# Substitutions in a minibinder against endoribonuclease YbeY

The target was endoribonuclease YbeY from an unclassified Armatimonadota bacterium, possibly one domain of the full protein. Its site spanned several strands, one face of a helix and the adjoining loops.

Target sequence: MSSLHTVENATTVHVDLASLEDVLARVCGLVQVTQSVHILLSDDEAIQELNQRFRGIDSTTDVLTFPSGQREPFPLGDIAISVPYAERQAQARGVSAHNELIALIVHGVLHLVGYDDEEEDDKTAMQKRMNEIGELIGTPIDAFWTSVLHQDEE

Starting 65-residue minibinder: MRVTVRIEDKDGEEFSMTEEPDPPHSASTVFELILQLFKQMDVNPEDGDPNDVESIQIIYEPDDN

In silico complex, binder last:
């Protein structure tokens, strides 16, 4: 078995890395990625600093993607995922943290291959693809899944 | 493999750092470089808020002998 893709855990939270690496490889196969994808599981501080410098105000995210723009033999790109944010979002959705991390991995890979979620039509296409991939990998992903936490103060 | 992170701020200034890590590739190396570059960007400004990022580019090259 090739270890083309990797998931690193830079947090103190226990995560089943072997399972997440298997998911990453399966997702990449489904979207016909032949270049390596590398994921860092990080704490909130690193991700928050990146967000603050990139997006300014009013933006929350649990995943950042950095495509290389290069061809083989170089990586397709790098992805950073906040584990604490994923845990909070999983609780809000009523799913396991492990399944939320899977959804975030799918989301990040789709961004690396060119999906976008800024415009409504693009968001809908990405949600549909995530739902399809969730069914194929055996980890259902909500058809209206979004990386932004929707917390109303009602 | 040699990896370069290049950051351009909103004022058009560029900051970059290059590493040749022993393992083939590690995502942590990329993100450590990004965070180190943020520290470099903060050393100079005195007129207001920190420099905002316009773009981050990750560039991979083969090792030289």
């Amino acid at each position: 078995m090739s270890s083309l893709h990797t998931v690193e855990n830079a947090t103190t939270v226990h995560v089943d890395l072997a399972s997440l690496e298997d998911v990453l490889a399966r997702v990449c196969g489904l979207v016909q990625v032949t270049q390596s994808v590398h994921i860092l599981l990080s704490d909130d501080e690193a991700i928050q600093e990146l967000n603050q410098r990139f997006r300014g105000i009013d933006s929350t995210t649990d995943v950042l993607t950095f495509p290389s723009g290069q061809r083989e033999p170089f990586p397709l790109g790098d992805i950073a995922i906040s584990v604490p944010y994923a845990e909070r979002q999983a609780q809000a959705r009523g799913v396991s943290a492990h399944n939320e991390l899977i959804a975030l991995i799918v989301h990040g890979v789709l961004h690396l291959v060119g999906y976008d979620d800024e415009e409504e039509d693009d968001k809908t296409a990405m949600q549909k693809r995530m739902n399809e991939i969730g069914e194929l990998i055996g980890t259902p992903i909500d058809a209206f899944w979004t990386s932004v936490l929707h917390q109303d103060e009602e | 493999m040699r990896v370069t992170v290049r950051i351009e701020d909103k004022d058009g200034e560029e900051f970059s750092m290059t590493e040749e890590p022993d393992p083939p590739h590690s995502a942590s190396t990329v993100f450590e470089l990004i965070l180190q570059l943020f520290k470099q960007m903060d050393v100079n400004p005195e007129d207001g808020d920190p420099n905002d990022v316009e773009s981050i580019q990750i560039i991979y090259e083969p090792d030289d002998n």

All structures and outcomes here were computed, and none was measured. Each round made two substitutions in the binder and was compared with the parent sequence, the best design up to that point.

## The interface margins

In round 1, the M41E/E61V variant was predicted to bind more loosely. Binder Met41, in helix 1, had grazed target Arg53, whereas glutamate made no steady contact. Strand position 61 only brushed target Phe74 with either side chain. These small differences did not explain the decline.

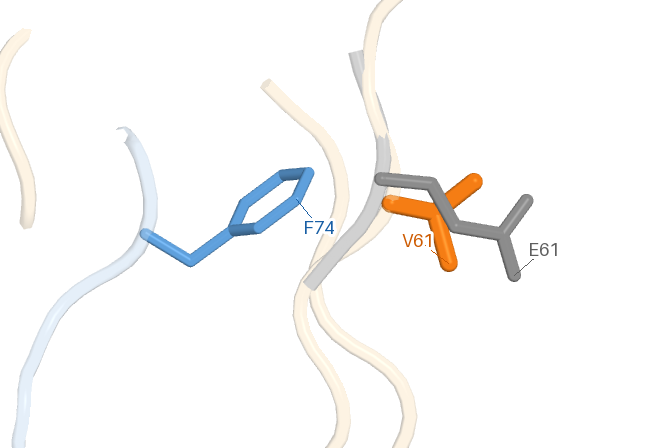
E61V is shown beside target Phe74, with the old side chain gray, the new one orange and target residues blue. These views use one predicted model apiece and draw its polar contacts as dashes; only those that persist from model to model count as bonds in the text.

With L35N/I59V applied in round 2, predicted binding was maintained. Asparagine gave up the faint contact of binder Leu35, in helix 1, with target Ala46 and Glu49, while strand position 59 still skimmed target Gln70. Neither original side chain appeared to contribute much, and the parent sequence was kept.

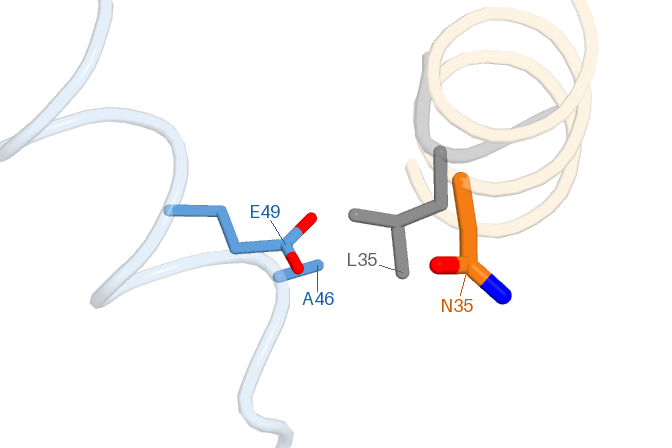
L35N is shown with target Ala46 and Glu49.

## The target-facing side of helix 1

For A27D/F31Y in round 3, the predicted strength of binding shrank sharply, and the variant could not be placed reliably. Binder Ala27 had rested on target His38, Ile39 and Leu40, with a backbone hydrogen bond to Glu8. Binder Phe31 had lain among target Leu40, Leu50, Phe66, Asp78, Ile79 and Ala80. A charge or a hydroxyl may have been hard to accommodate on this largely nonpolar surface.

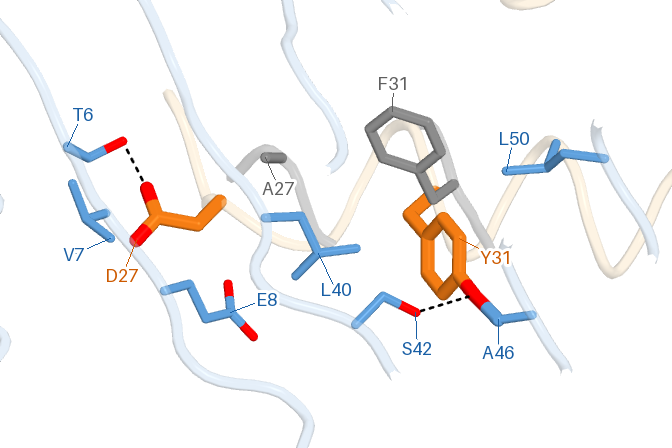
A27D/F31Y is shown with target residues including Glu8, Leu40 and Leu50.

Once F31V/V53M was introduced in round 4, the binder was predicted to bind about as before. Binder Val31 retained only target Leu40. In a binder loop, Met53 lost valine's backbone hydrogen bond to target Arg53 but added Ile57 to its packing on Arg53 and Phe54. Binder Ala27 and Ser28 exchanged backbone bonds to target Glu8 for packing on Asp78 and Leu40, respectively. The new contacts may have offset the missing ring, but the variant was not retained.

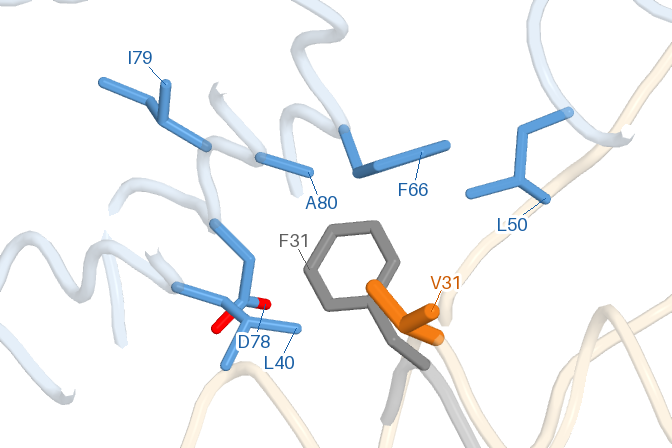
F31V is shown with target Leu40, Leu50, Phe66, Asp78, Ile79 and Ala80.

With L35Q/F38V in round 5, binding was expected to hold steady. Binder Gln35 remained marginal, near target Ala46 and Leu50. Binder Phe38 had covered target Glu49, Leu50 and Arg53, whereas valine reached only Arg53. The backbone bonds to target Glu8 disappeared again, suggesting that neither they nor this ring was essential.

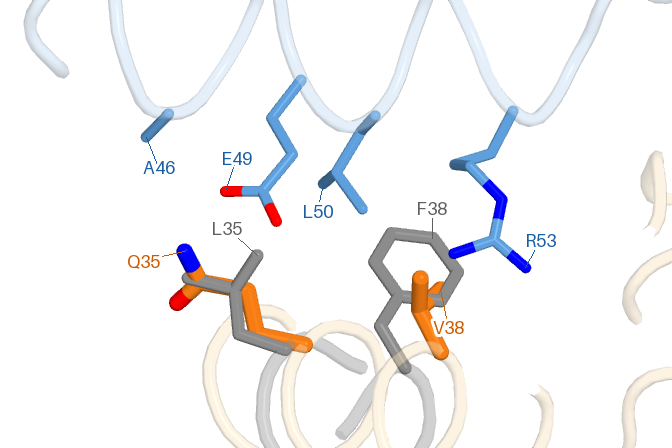
F38V and L35Q are shown with target Ala46, Glu49, Leu50 and Arg53.

For A27G/I34K in round 6, computed binding strength fell steeply, and no dependable complex emerged. Glycine removed the methyl group of binder Ala27 and can destabilize a helix. Lysine placed a charge where binder Ile34 had met target Phe66. Either could have been responsible.

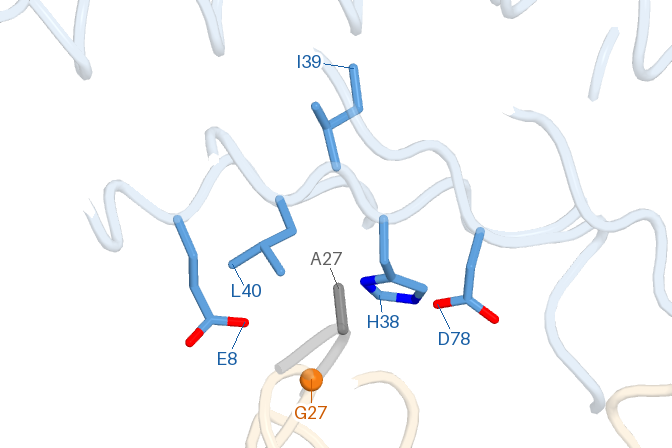
A27G, laid onto the earlier design's pose, is shown with target Glu8, His38, Ile39, Leu40 and Asp78.

## Around target Arg53 and Phe54

In round 7, the F38M/D42N variant was predicted to bind much like the parent sequence, which was kept. Binder Met38 preserved packing on target Leu50 and Arg53 but lost Glu49. Further along helix 1, the salt bridge from binder Asp42 to target Arg53 became a hydrogen bond from asparagine. A flexible nonpolar chain and a neutral polar partner apparently sufficed.

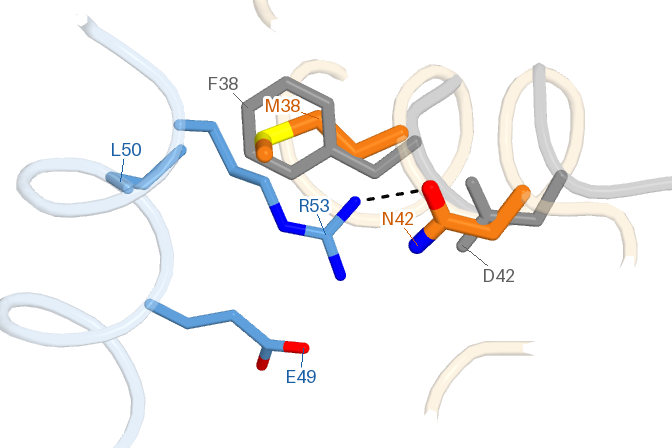
F38M/D42N is shown with target Glu49, Leu50 and Arg53.

With E54A/I56V applied to binder strand 3 in round 8, modelled binding was essentially unchanged. Position 54 moved its light contact from target Phe54 to Ile57. Binder Val56, like isoleucine, lay against target Phe54 and Phe66, so the smaller side chain seemed adequate, though it offered no advantage.

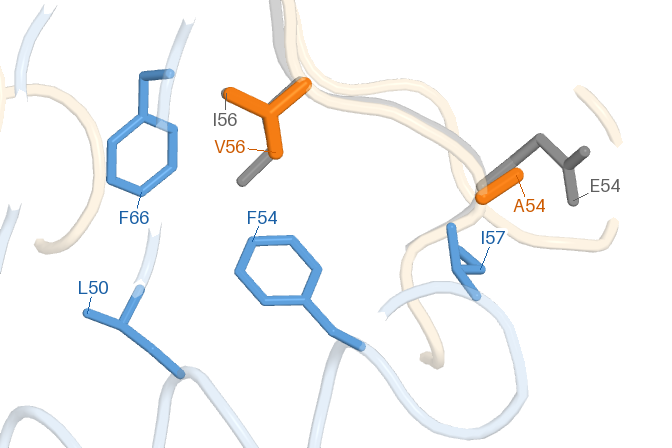
I56V and E54A are shown with target Leu50, Phe54, Ile57 and Phe66.

## Helix 1 and the binder loops

For A27R/P62V in round 9, predicted binding strength decreased. Binder Arg27 kept the backbone bond to target Glu8 but lost alanine's packing on His38, Ile39 and Leu40. Nearby, binder His25 lost its packing on target His38 and its hydrogen bond to Asp78. Loop position 62 still met target Phe74, so arginine's bulk was the likelier cause, although it was not tested alone.

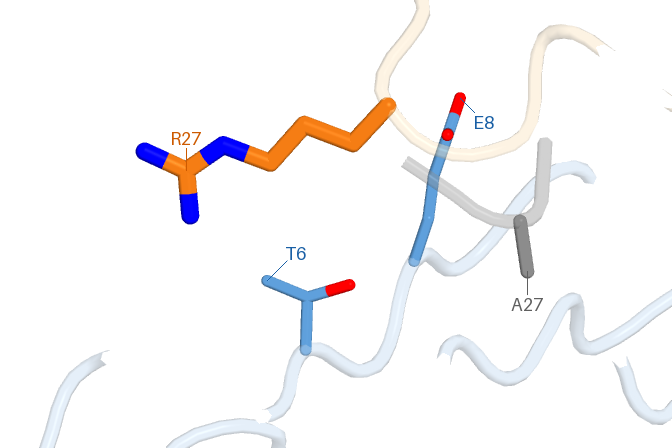
A27R is shown with target Thr6 and Glu8, with the old binder laid onto the new pose.

Once F31A/D52G was made in round 10, the binder was expected to bind far more loosely, and its position became uncertain. Alanine probably left too little side chain to fill the space of binder Phe31 between target Leu40, Leu50 and Phe66. Binder Asp52 had only grazed target Arg53, but glycine could also have loosened that loop.

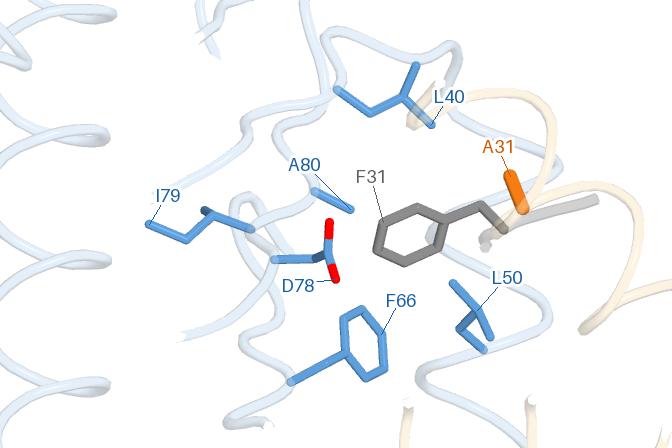
F31A is shown with target Leu40, Leu50, Phe66, Asp78, Ile79 and Ala80.

## The target helix and Phe66

With L35F/I56F applied in round 11, predicted binding was enhanced, and this variant became the parent sequence. Where leucine had made only glancing contact, binder Phe35 packed on target Ala46, Glu49 and Leu50. Binder Phe56 kept target Phe54 and Phe66 as partners, and binder Ile34 and Phe38 both gained contact with Phe54. The larger rings plausibly filled the interface more completely, though their contributions were not separated.

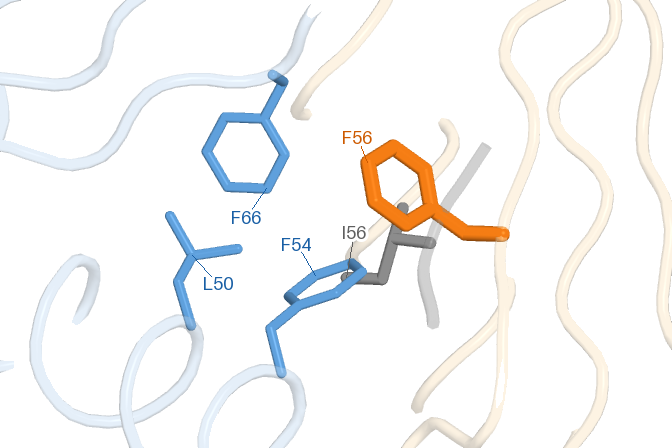
I56F is shown with target Leu50, Phe54 and Phe66.

For F31Y/I58L in round 12, the computed strength of binding dropped greatly. Binder Tyr31 retained only target Leu40 from phenylalanine's broad footprint, and binder Ala27 lost its backbone bond to target Glu8. Strand position 58 stayed marginal. Since valine had been tolerated with similarly sparse contact, the added hydroxyl's polarity or length may have mattered more than the lost packing.

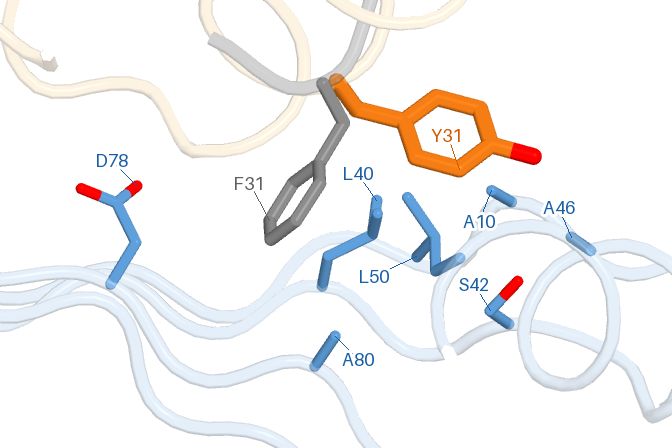
F31Y is shown with target residues including Leu40, Leu50, Asp78 and Ala80.

In round 13, the H25Y/F38Y variant was predicted to bind much more loosely. Binder Tyr25 kept histidine's contacts with target His38 and Asp78 but lost Pro75. Binder Tyr38 left target Glu49, Leu50 and Phe54, holding only Arg53. Binder Met1 also lost target Phe74, and backbone bonds to target Glu8 and Arg53 disappeared. As smaller nonpolar residues had been tolerated at position 38, a poorly fitting tyrosine at either position may have shifted the binder.

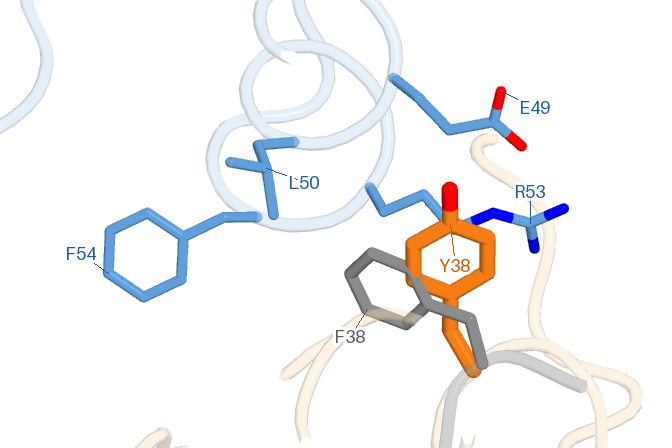
F38Y is shown with target Glu49, Leu50, Arg53 and Phe54.

With F31G/D52E in round 14, predicted binding was greatly reduced. Binder Gly31 had no steady target contact, while Glu52 kept aspartate's packing on target Arg53 and added a hydrogen bond to Gln52. That bond apparently could not make up for an emptied hydrophobic site and a possibly less stable helix.

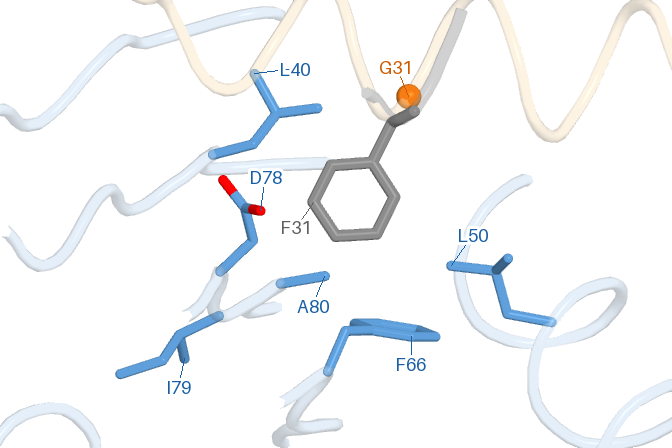
F31G is shown with target Leu40, Leu50, Phe66, Asp78, Ile79 and Ala80.

For P23E/I34M in round 15, the predicted strength of binding grew, and both substitutions were carried forward. Binder Ile34 had packed on target Phe54 alone in the parent sequence, whereas the longer, flexible methionine reached Phe66 too. Loop position 23 had no steady target contact before or after, making methionine the likelier contributor, though an indirect effect of glutamate remained possible.

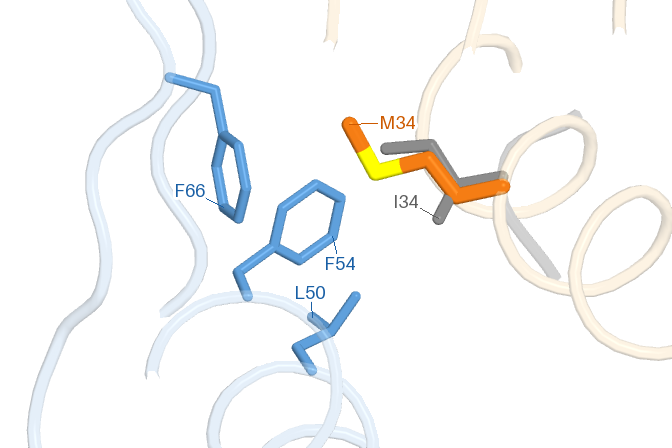
I34M is shown with target Leu50, Phe54 and Phe66.

## The target loop from Ser68 to Pro75

Once F35I/Y60E was introduced in round 16, the binder was expected to bind far more loosely. Binder Ile35 kept only target Glu49. In strand 3, binder Glu60 retained the backbone bond to target Gln70 and packing on Pro75, but lost tyrosine's contacts with Ser68 and Phe74 and its hydrogen bond to Asp78. Binder Met1 left target Phe74 and Pro75, and binder Asn51 lost its backbone bond to target Arg53. Position 35 had tolerated weak contact earlier, so replacing the tyrosine with a negative charge near target Asp78 was probably the greater cost.

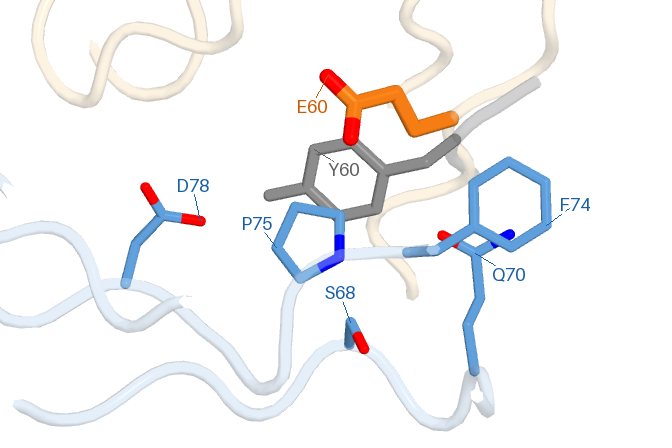
Y60E is shown with target Ser68, Gln70, Phe74, Pro75 and Asp78.

## The final design and the site's preferences

The best design came from round 15 and carried P23E/I34M/L35F/I56F. It had a confidently modelled interface and was predicted to bind far more tightly than the starting design.

Final sequence: MRVTVRIEDKDGEEFSMTEEPDEPHSASTVFELMFQLFKQMDVNPEDGDPNDVESFQIIYEPDDN

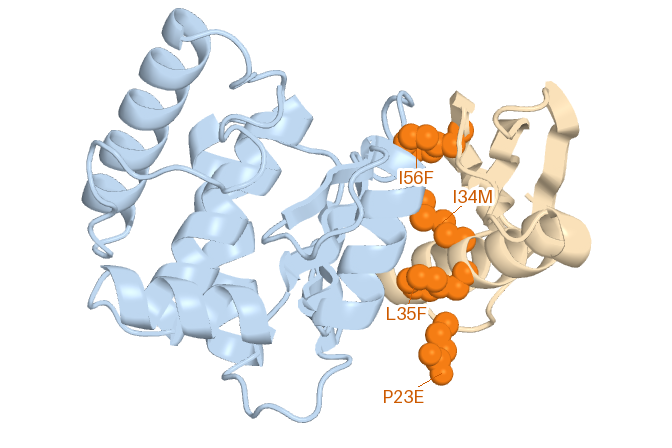
The final complex is shown with the target pale blue, the binder pale orange and the side chains that differ from the start as orange spheres.

All substitutions were paired, so preferences at single positions remained inferences. The predictions favored a continuous nonpolar face on the binder: Phe31 among target Leu40, Leu50 and Phe66, Phe35 against the target helix, and Met34 and Phe56 on target Phe54 and Phe66. Binder position 38 accepted phenylalanine, methionine or valine, and valine was tolerated at 31 alongside V53M.

At the edges, they favored a compact binder Ala27 against the target strand, binder His25 and Tyr60 hydrogen bonded to target Asp78, and the Tyr60 ring on target Phe74 and Pro75. Either aspartate or asparagine at binder position 42 suited target Arg53.

The predictions argued most consistently against tyrosine, alanine or glycine at binder position 31, and against charged residues or glycine at 27. On single examples, they also disfavored lysine at 34, glutamate at 60, tyrosines at 25 and 38 together, and the M41E/E61V pair.